Scientist: The target is a 2Fe-2S ferredoxin from Pseudomonadota: MPKIYVTDWSGDTHEIEGRPGATLMETIRKAGIDDLAAICGGCCSCATCHVYVDEAWLGKLPDREDDEYELLSDSVHYQEQSRLSCQIPLSDALDGLKVTVAPEE

The starting antibody Fv, numbered sequentially along each chain, is: VH: QVQLVQSGAEVKKPGASVKVSCKGSGYTKKGFVIHWVRQAPGQRLEWIGEIFFLLGWTKYNQKFKGRVTLTVDISASTAYMELSSLRSEDTAVYYCARMTWRGGKLEDIWGQGTLVTVSS VL: DVVMTQSPLSLPVTPGEPASISCRSSQSLLRRNGKQRLNWYLQKPGQSPQLLIYGASNRASGVPDRFSGSGSGTDFTLKISRVEAEDVGVYYCMQYYQTPETFGQGTKVEIK

Predicted complex (target, then binder):
Amino acid sequence: MPKIYVTDWSGDTHEIEGRPGATLMETIRKAGIDDLAAICGGCCSCATCHVYVDEAWLGKLPDREDDEYELLSDSVHYQEQSRLSCQIPLSDALDGLKVTVAPEE
Amino acid sequence: QVQLVQSGAEVKKPGASVKVSCKGSGYTKKGFVIHWVRQAPGQRLEWIGEIFFLLGWTKYNQKFKGRVTLTVDISASTAYMELSSLRSEDTAVYYCARMTWRGGKLEDIWGQGTLVTVSS
Amino acid sequence: DVVMTQSPLSLPVTPGEPASISCRSSQSLLRRNGKQRLNWYLQKPGQSPQLLIYGASNRASGVPDRFSGSGSGTDFTLKISRVEAEDVGVYYCMQYYQTPETFGQGTKVEIK
Repeated sequence: MPKIYVTDWSGDTHEIEGRPGATLMETIRKAGIDDLAAICGGCCSCATCHVYVDEAWLGKLPDREDDEYELLSDSVHYQEQSRLSCQIPLSDALDGLKVTVAPEE
Repeated sequence: QVQLVQSGAEVKKPGASVKVSCKGSGYTKKGFVIHWVRQAPGQRLEWIGEIFFLLGWTKYNQKFKGRVTLTVDISASTAYMELSSLRSEDTAVYYCARMTWRGGKLEDIWGQGTLVTVSS
Repeated sequence: DVVMTQSPLSLPVTPGEPASISCRSSQSLLRRNGKQRLNWYLQKPGQSPQLLIYGASNRASGVPDRFSGSGSGTDFTLKISRVEAEDVGVYYCMQYYQTPETFGQGTKVEIK
């Protein structure tokens, strides 16, 4: 079970445990981290599941697909480290993944 | 109630630097962006840049290329704007501002402004 | 940079009358998701700016419903249905479609 480290808007880092095959968004929401709104429920039609991925982890994630990039590039808070957490399936290879919830839009 | 309180007015000579502080109070969240905006006498508002308070990541108006530095001190709940190589045209009121959501609607919060006067 | 052009630059009004301010951008502010990256601010005399309208048409928290925004693409309008004495000040449109964020020249609204 991968351990994920999520920093919320209070600056607190939560160690949460994911299941392989679940998305990062679902795992963060299930842990009760409400700063991540995830309004569209992961259907890749909004950017409310926006997180920043720690630089050391960027190269270990699946590439962004065109739809994810299009949504992120429209965000006023877009950064190189931006990902939609609903587009990140968890696996044991991501044990130790570090992310921060992006600012509210 | 969230507030942004800025440091006091400053008088500087050309070529000097100024560092304006913007201290936040009344909030526990740190995952927001602070914007810096200035207004020269009788002129429009001009965006300087922004900083994500929690991680210190910045975006700058390239007009200020290399002269502006935005920083944060998370433990002091304070953002800073430093402008170097001052010129007389940098005379302006400098504002910090942030956005927040309240009841599903956007609200902005502005500092009171800091007058920086650059004169020989 | 995106150039924002307001008209009129000076708008004397009589209390109780409507007012309308135009803002034009040098390029479209419309995102693919239908959002328009255009805000309106009011700066009352001696005060910091305050947000009135965001996303071209959404009233900010606490803003009276006599203020409304409309428009699309490059042409935007702020309307005040019945001007009150407290509405005096300088109104700015601002784009945040791309960096750097830019403001219009301002429209000074004053009681005549």

Colleague: All structures and binding changes here are computed predictions, not measurements.

Scientist: What happens with heavy-chain K30Y, F52I and K59V plus light-chain R32H?

Colleague: Heavy-chain Lys30 shares a backbone hydrogen bond with target Trp9, Phe52 rests against target Tyr52 and Pro103, and Lys59 bonds to the target backbone at Val76 and Tyr78. Light-chain Arg32 forms a salt bridge with target Glu70. The variant scores far below the start. It has no reliable bound structure, so the cause is unclear.

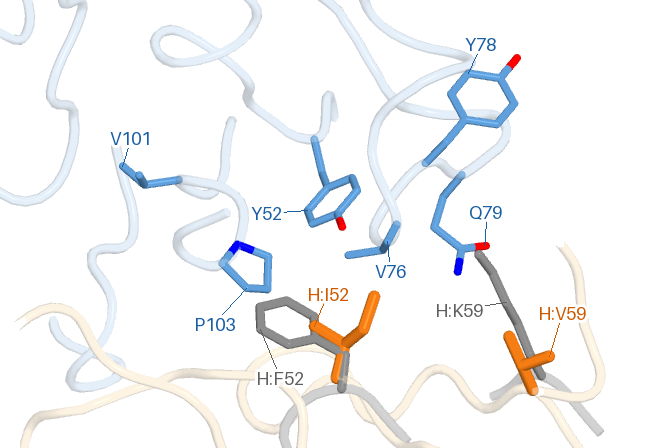
Heavy-chain F52I and K59V near target Tyr52, Val76 and Pro103, with old side chains gray, new ones orange and target residues blue. In every panel, a dashed line is a polar contact in that particular model; the text goes by what most predictions agree on, which may be fewer bonds.

Scientist: And heavy-chain K29S, F32H and W101S with light-chain R31L?

Colleague: Heavy-chain Lys29 touches target Trp9 and pairs with Asp35, Phe32 has no steady contact, and Trp101 lies against target Glu104 and Glu105. Light-chain Arg31 pairs with target Asp74. Predicted affinity is higher, making this the current lead. The new heavy-chain residues only graze the target, while light-chain Leu31 touches Asp74. Heavy-chain Lys30 gains a hydrogen bond to target Ser10's backbone, but with salt bridges lost, the contacts don't readily explain the gain.

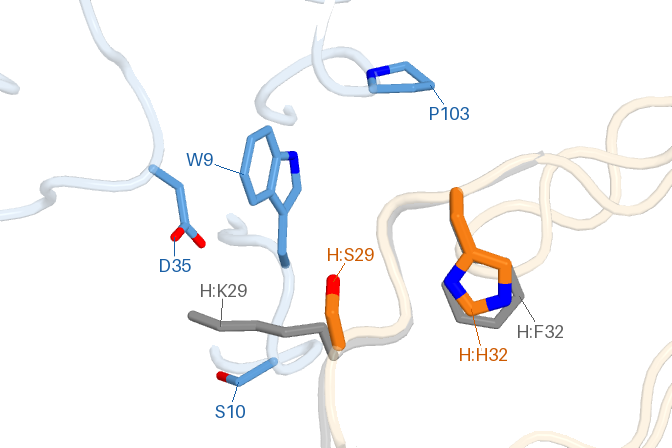
Heavy-chain K29S and F32H near target Trp9, Asp35 and Pro103.

Scientist: What about heavy-chain S29F and G31A on that lead?

Colleague: Both original residues brush target Trp9, and Gly31 also skims target Pro103 and Glu104. The pair is predicted to weaken binding greatly, and no dependable pose emerges. Added bulk at either position might crowd the loop.

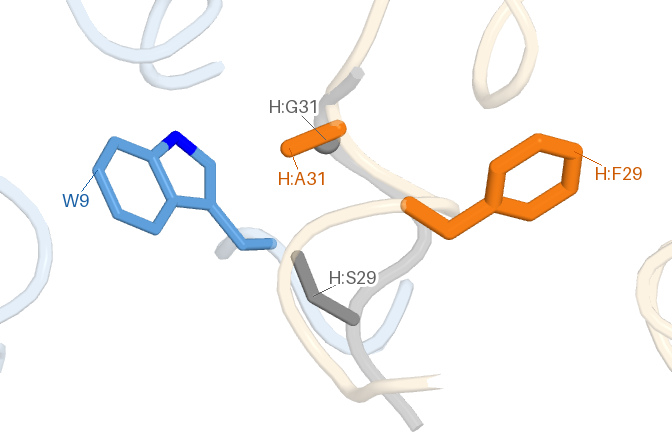
Heavy-chain S29F and G31A beside target Trp9.

Scientist: Suppose heavy-chain S29F comes with S101W instead?

Colleague: Ser29 lightly contacts target Trp9, as Ser101 does target Glu105. This scores far below the current lead, with no trustworthy placement. Suspicion falls on the shared Phe29, though neither trial isolates it.

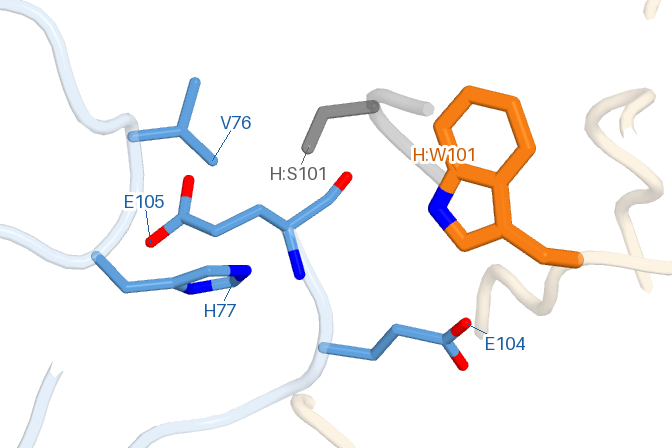
Heavy-chain S101W, overlaid on the earlier pose, near target Val76, Glu104 and Glu105.

Scientist: How do heavy-chain K30T and F52V fare?

Colleague: Lys30 bonds to the target backbone at Trp9 and Ser10, and Phe52 meets target Tyr52 and Pro103. Predicted affinity is much lower. The pose is uncertain, but valine may be too short to replace the aromatic ring.

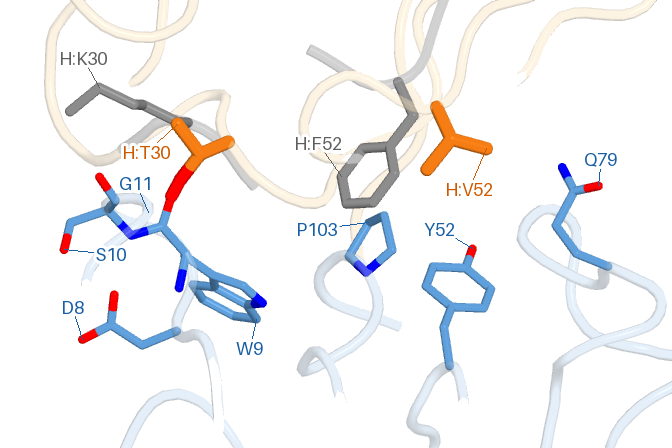
Heavy-chain K30T and F52V near target Trp9, Ser10, Tyr52 and Pro103.

Scientist: And heavy-chain S29N, F52Y, W57T and K59Q?

Colleague: Ser29 grazes target Trp9, Phe52 meets target Tyr52 and Pro103, Trp57 covers target Tyr52, Gln79 and Gln81, and Lys59 now only skims target Val76, Tyr78 and Gln79. This variant is predicted to bind worse. Asn29 settles against Trp9, and the new tyrosine and glutamine bond to the target backbone at Val101 and Val76, respectively. However, Thr57 hardly reaches the target and heavy-chain Lys30 loses its Ser10 bond, which may outweigh those gains.

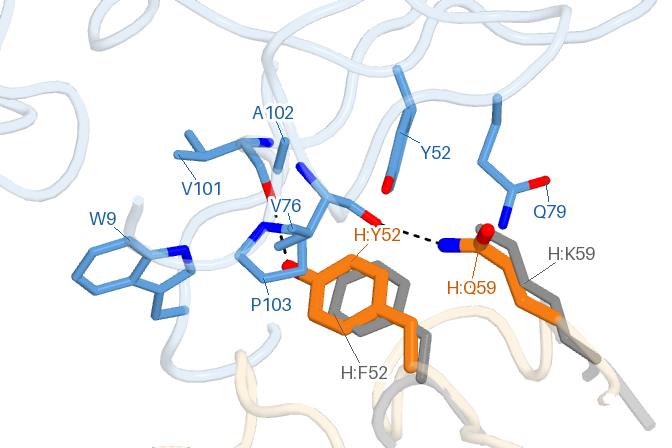
Heavy-chain F52Y and K59Q near target Tyr52, Val76 and Val101.

Scientist: What do heavy-chain K59F and L106F do?

Colleague: Lys59 lightly touches target Val76, Tyr78 and Gln79, and Leu106 just reaches target Glu104. The mutations are predicted to weaken binding sharply. No reliable pose results, and such faint original contacts don't explain the drop.

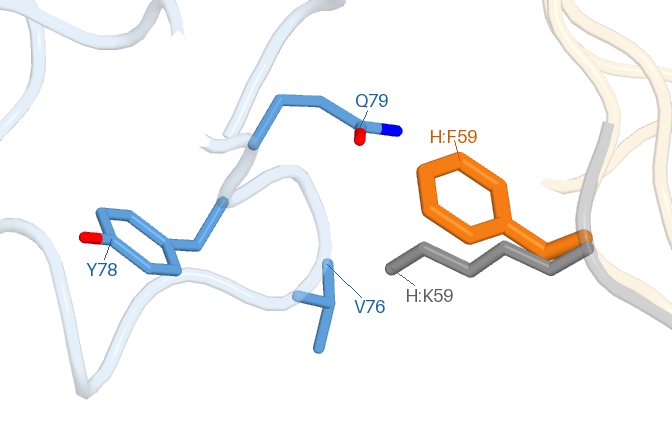
Heavy-chain K59F, overlaid on the earlier pose, near target Val76, Tyr78 and Gln79.

Scientist: How about light-chain L31R and Q36N?

Colleague: Leu31 rests on target Asp74, while Gln36 has no steady contact. Predicted affinity is essentially unchanged, so the current lead stays. Arg31 restores the Asp74 salt bridge, and heavy-chain Arg102 meets target Val76. The cost of pulling charges out of water may offset their pairing.

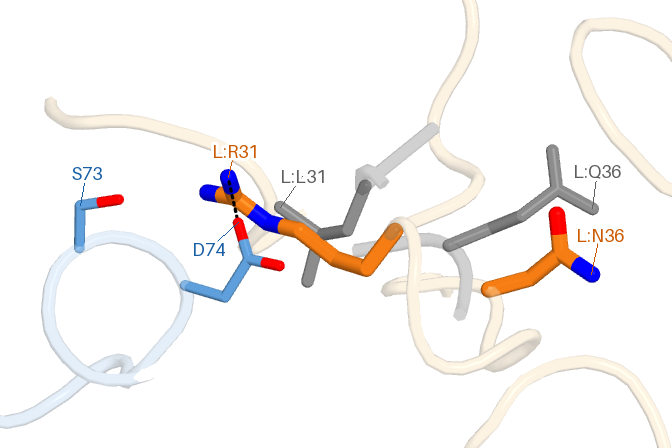
Light-chain L31R and Q36N with target Ser73 and Asp74.

Scientist: What if heavy-chain G31A and S101W come together?

Colleague: Gly31 skims target Trp9, Pro103 and Glu104, and Ser101 brushes target Glu105. The variant is predicted to bind better and becomes the current lead. Ala31 nestles against Trp9 and Pro103, with a backbone bond to Trp9. Trp101 spans target Val76 and Glu105, and heavy-chain Gly103's backbone bonds to Glu104. Fuller packing probably helps. Both mutations appeared earlier with S29F, further implicating that phenylalanine.

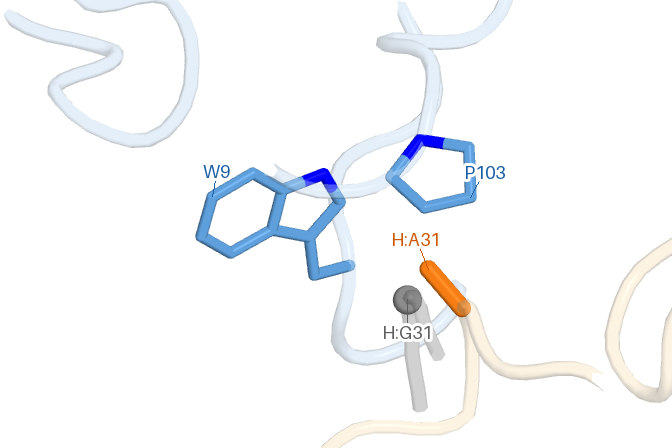
Heavy-chain G31A beside target Trp9 and Pro103.

Scientist: From there, what about heavy-chain S29I and G103F?

Colleague: Ser29 still grazes target Trp9, and Gly103 has that bond to target Glu104. This trial scores far below the current lead. Ile29 presses on Trp9, but Phe103 makes no lasting contact, and heavy-chain Lys30 loses its bond to target Ser10. Either larger side chain could be distorting its loop.

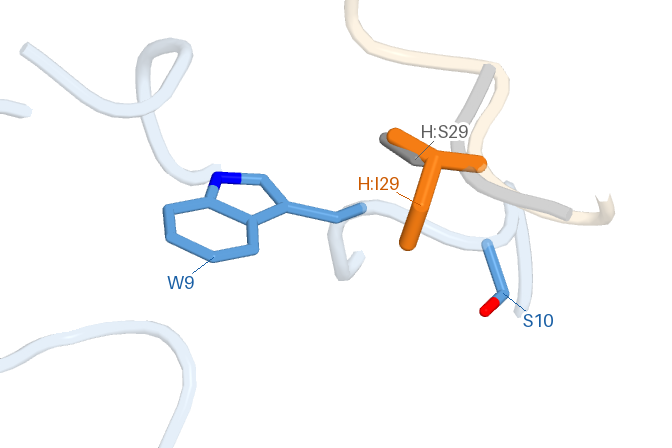
Heavy-chain S29I beside target Trp9 and Ser10.

Scientist: And light-chain L31R with Y96W?

Colleague: Leu31 now scarcely reaches target Asp74, and Tyr96 sits against target Val76. Together they are predicted to strengthen binding, and both carry forward. Arg31 pairs with Asp74 and bonds to target Ser73's backbone, while Trp96 keeps the Val76 contact. Backbone bonds also appear from heavy-chain Gly104 to target Glu105 and light-chain Asn33 to Asp74, although light-chain Arg32 leaves target Glu70 and heavy-chain Ala31 loses its Trp9 bond. The larger ring and the polar network may both contribute.

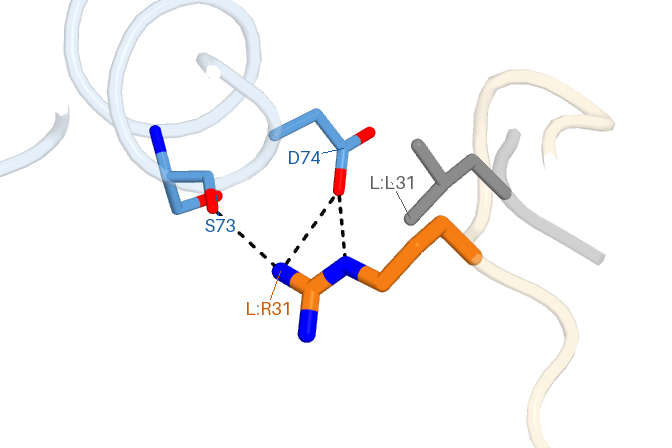
Light-chain L31R beside target Ser73 and Asp74.

Scientist: What follows from light-chain R31Q and N33R?

Colleague: Arg31 holds target Ser73 and Asp74, and Asn33 touches and bonds to Asp74. Predicted affinity is lower. Gln31 only brushes that patch, Arg33 touches Asp74 without the hydrogen bond, and heavy-chain Gly104 loses its bond. A nearby positive charge apparently cannot replace a well-positioned one.

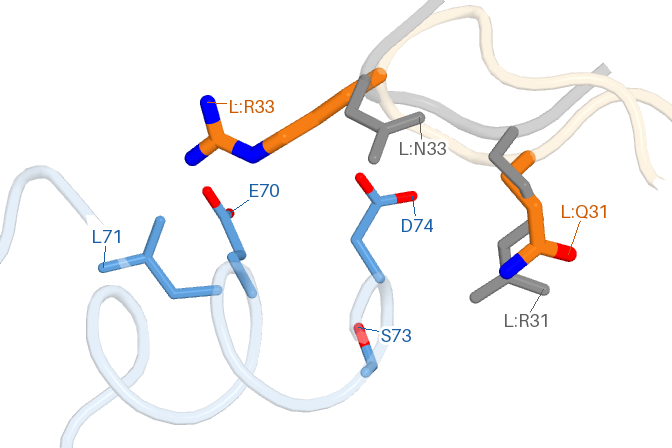
Light-chain R31Q and N33R near target Glu70, Ser73 and Asp74.

Scientist: How do heavy-chain A31V and W101K compare?

Colleague: Ala31 fits against target Trp9 and Pro103, and Trp101 against target Val76 and Glu105. The variant is predicted to bind much worse. Val31 additionally reaches target Thr100 and Ala102, and Lys101 bonds to Glu105's backbone but leaves Val76. Heavy-chain bonds to target Ser10 and Glu104 disappear. Valine may crowd its site, or lysine may poorly replace a broad ring, even beside acidic residues.

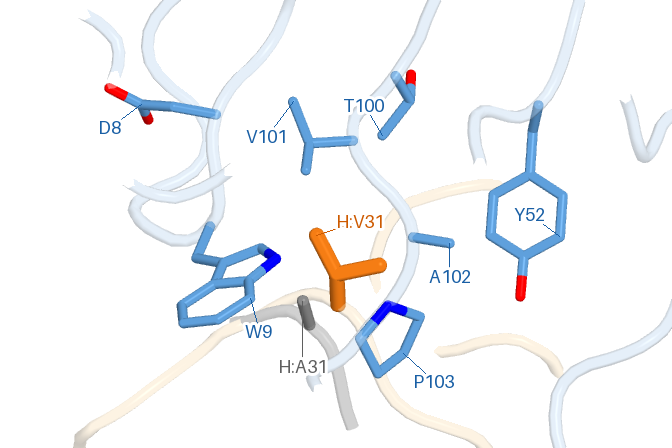
Heavy-chain A31V among target Trp9, Thr100, Ala102 and Pro103.

Scientist: And heavy-chain K59F with light-chain W96F?

Colleague: Lys59 skims target Tyr78 and Gln79, and Trp96 covers target Val76. This scores far below the current lead, without a credible pose. Both trials containing K59F fare alike, hinting that phenylalanine is unsuitable there, but each includes another mutation.

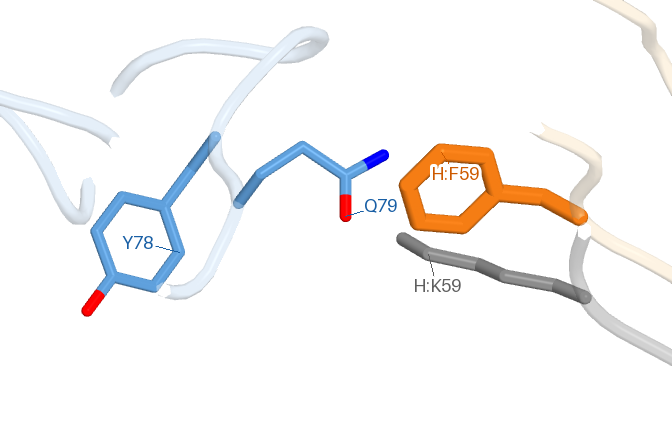
Heavy-chain K59F beside target Tyr78 and Gln79.

Scientist: What about heavy-chain W57L, W101Y and G104R with light-chain W96L?

Colleague: Heavy-chain Trp57 covers target Tyr52, Gln79 and Gln81, Trp101 meets target Val76 and Glu105, and Gly104 bonds to Glu105. Light-chain Trp96 also meets Val76. Predicted affinity is far lower. Leu57 keeps its partners, but Tyr101 trades Val76 for target Glu104, Leu96 hardly reaches Val76, and Arg104 has no steady contact. Uncovering Val76 and losing the glycine backbone bonds are plausible causes.

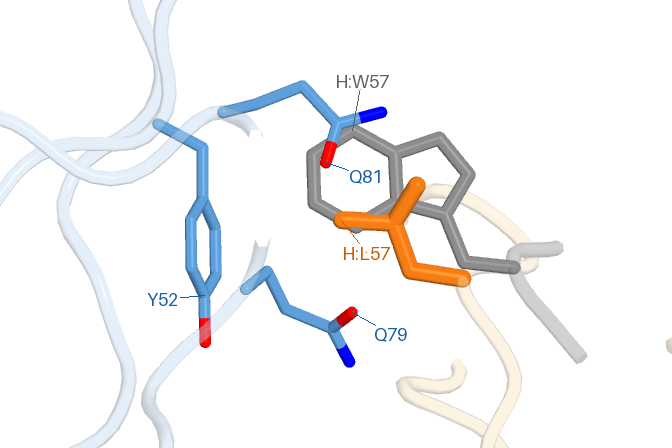
Heavy-chain W57L beside target Tyr52, Gln79 and Gln81.

Scientist: What happens with heavy-chain L54Q and W101E?

Colleague: Leu54 brushes target Thr7, Asp8, Gly11 and Thr100, while Trp101 spans target Val76 and Glu105. These mutations are predicted to weaken binding severely. There is no dependable structure, but the new glutamate could be repelled by the target's acidic tail.

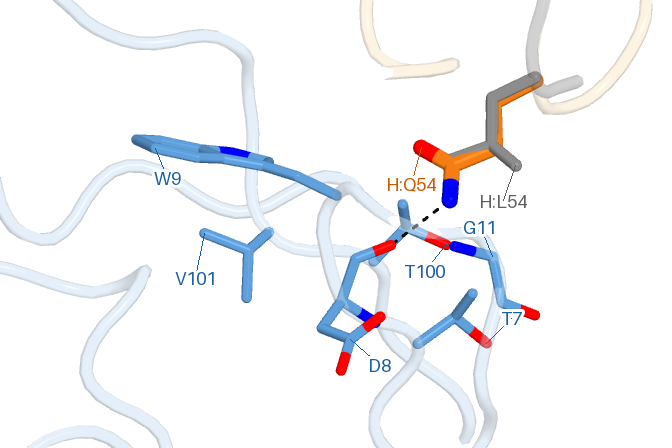
Heavy-chain L54Q near target Thr7, Asp8, Gly11 and Thr100.

Scientist: And heavy-chain A31E with G103S?

Colleague: Ala31 touches target Trp9 and Pro103, and Gly103 bonds to target Glu104. The pair scores far below the current lead. Both replacements keep those contacts, yet heavy-chain Trp101 and Gly104 lose their hold on target Glu105. A charge against nonpolar rings may be costly, and serine may reshape its loop.

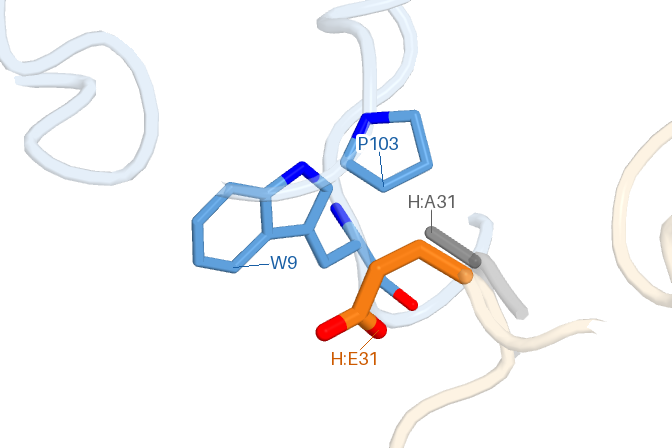
Heavy-chain A31E beside target Trp9 and Pro103.

Scientist: Which design is best overall?

Colleague: The current lead, with a confidently modelled interface and far higher predicted affinity than the start. Its net mutations are heavy-chain K29S, G31A and F32H and light-chain Y96W: VH: QVQLVQSGAEVKKPGASVKVSCKGSGYTSKAHVIHWVRQAPGQRLEWIGEIFFLLGWTKYNQKFKGRVTLTVDISASTAYMELSSLRSEDTAVYYCARMTWRGGKLEDIWGQGTLVTVSS VL: DVVMTQSPLSLPVTPGEPASISCRSSQSLLRRNGKQRLNWYLQKPGQSPQLLIYGASNRASGVPDRFSGSGSGTDFTLKISRVEAEDVGVYYCMQWYQTPETFGQGTKVEIK

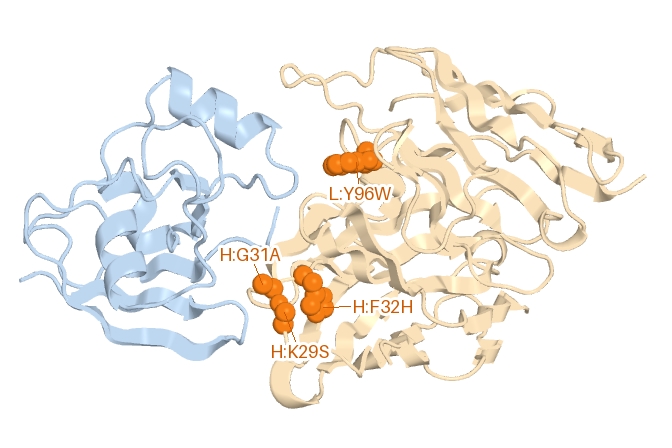
The final complex, with the target pale blue, the binder pale orange and side chains that differ from the start as orange spheres.

Scientist: So what does this target want from a binder?

Colleague: The predictions favor aromatic packing supported by backbone hydrogen bonds. On the heavy chain, that means Phe52 and Trp57 around target Tyr52, a small Ala31 against target Trp9 and Pro103, and Lys30 bonding to target Trp9 and Ser10. Heavy-chain Trp101 and light-chain Trp96 cover target Val76, while heavy-chain Gly103 and Gly104 offer their backbones to the terminal glutamates. Light-chain Arg31, Asn33 and Arg37 supply polar partners for target Asp74.

Although the mutations always come in groups, the predictions argue against heavy-chain changes that put bulk at 29, anything larger than alanine at 31, hydrophobic residues at 59, charges at 101, or side chains at 103 and 104.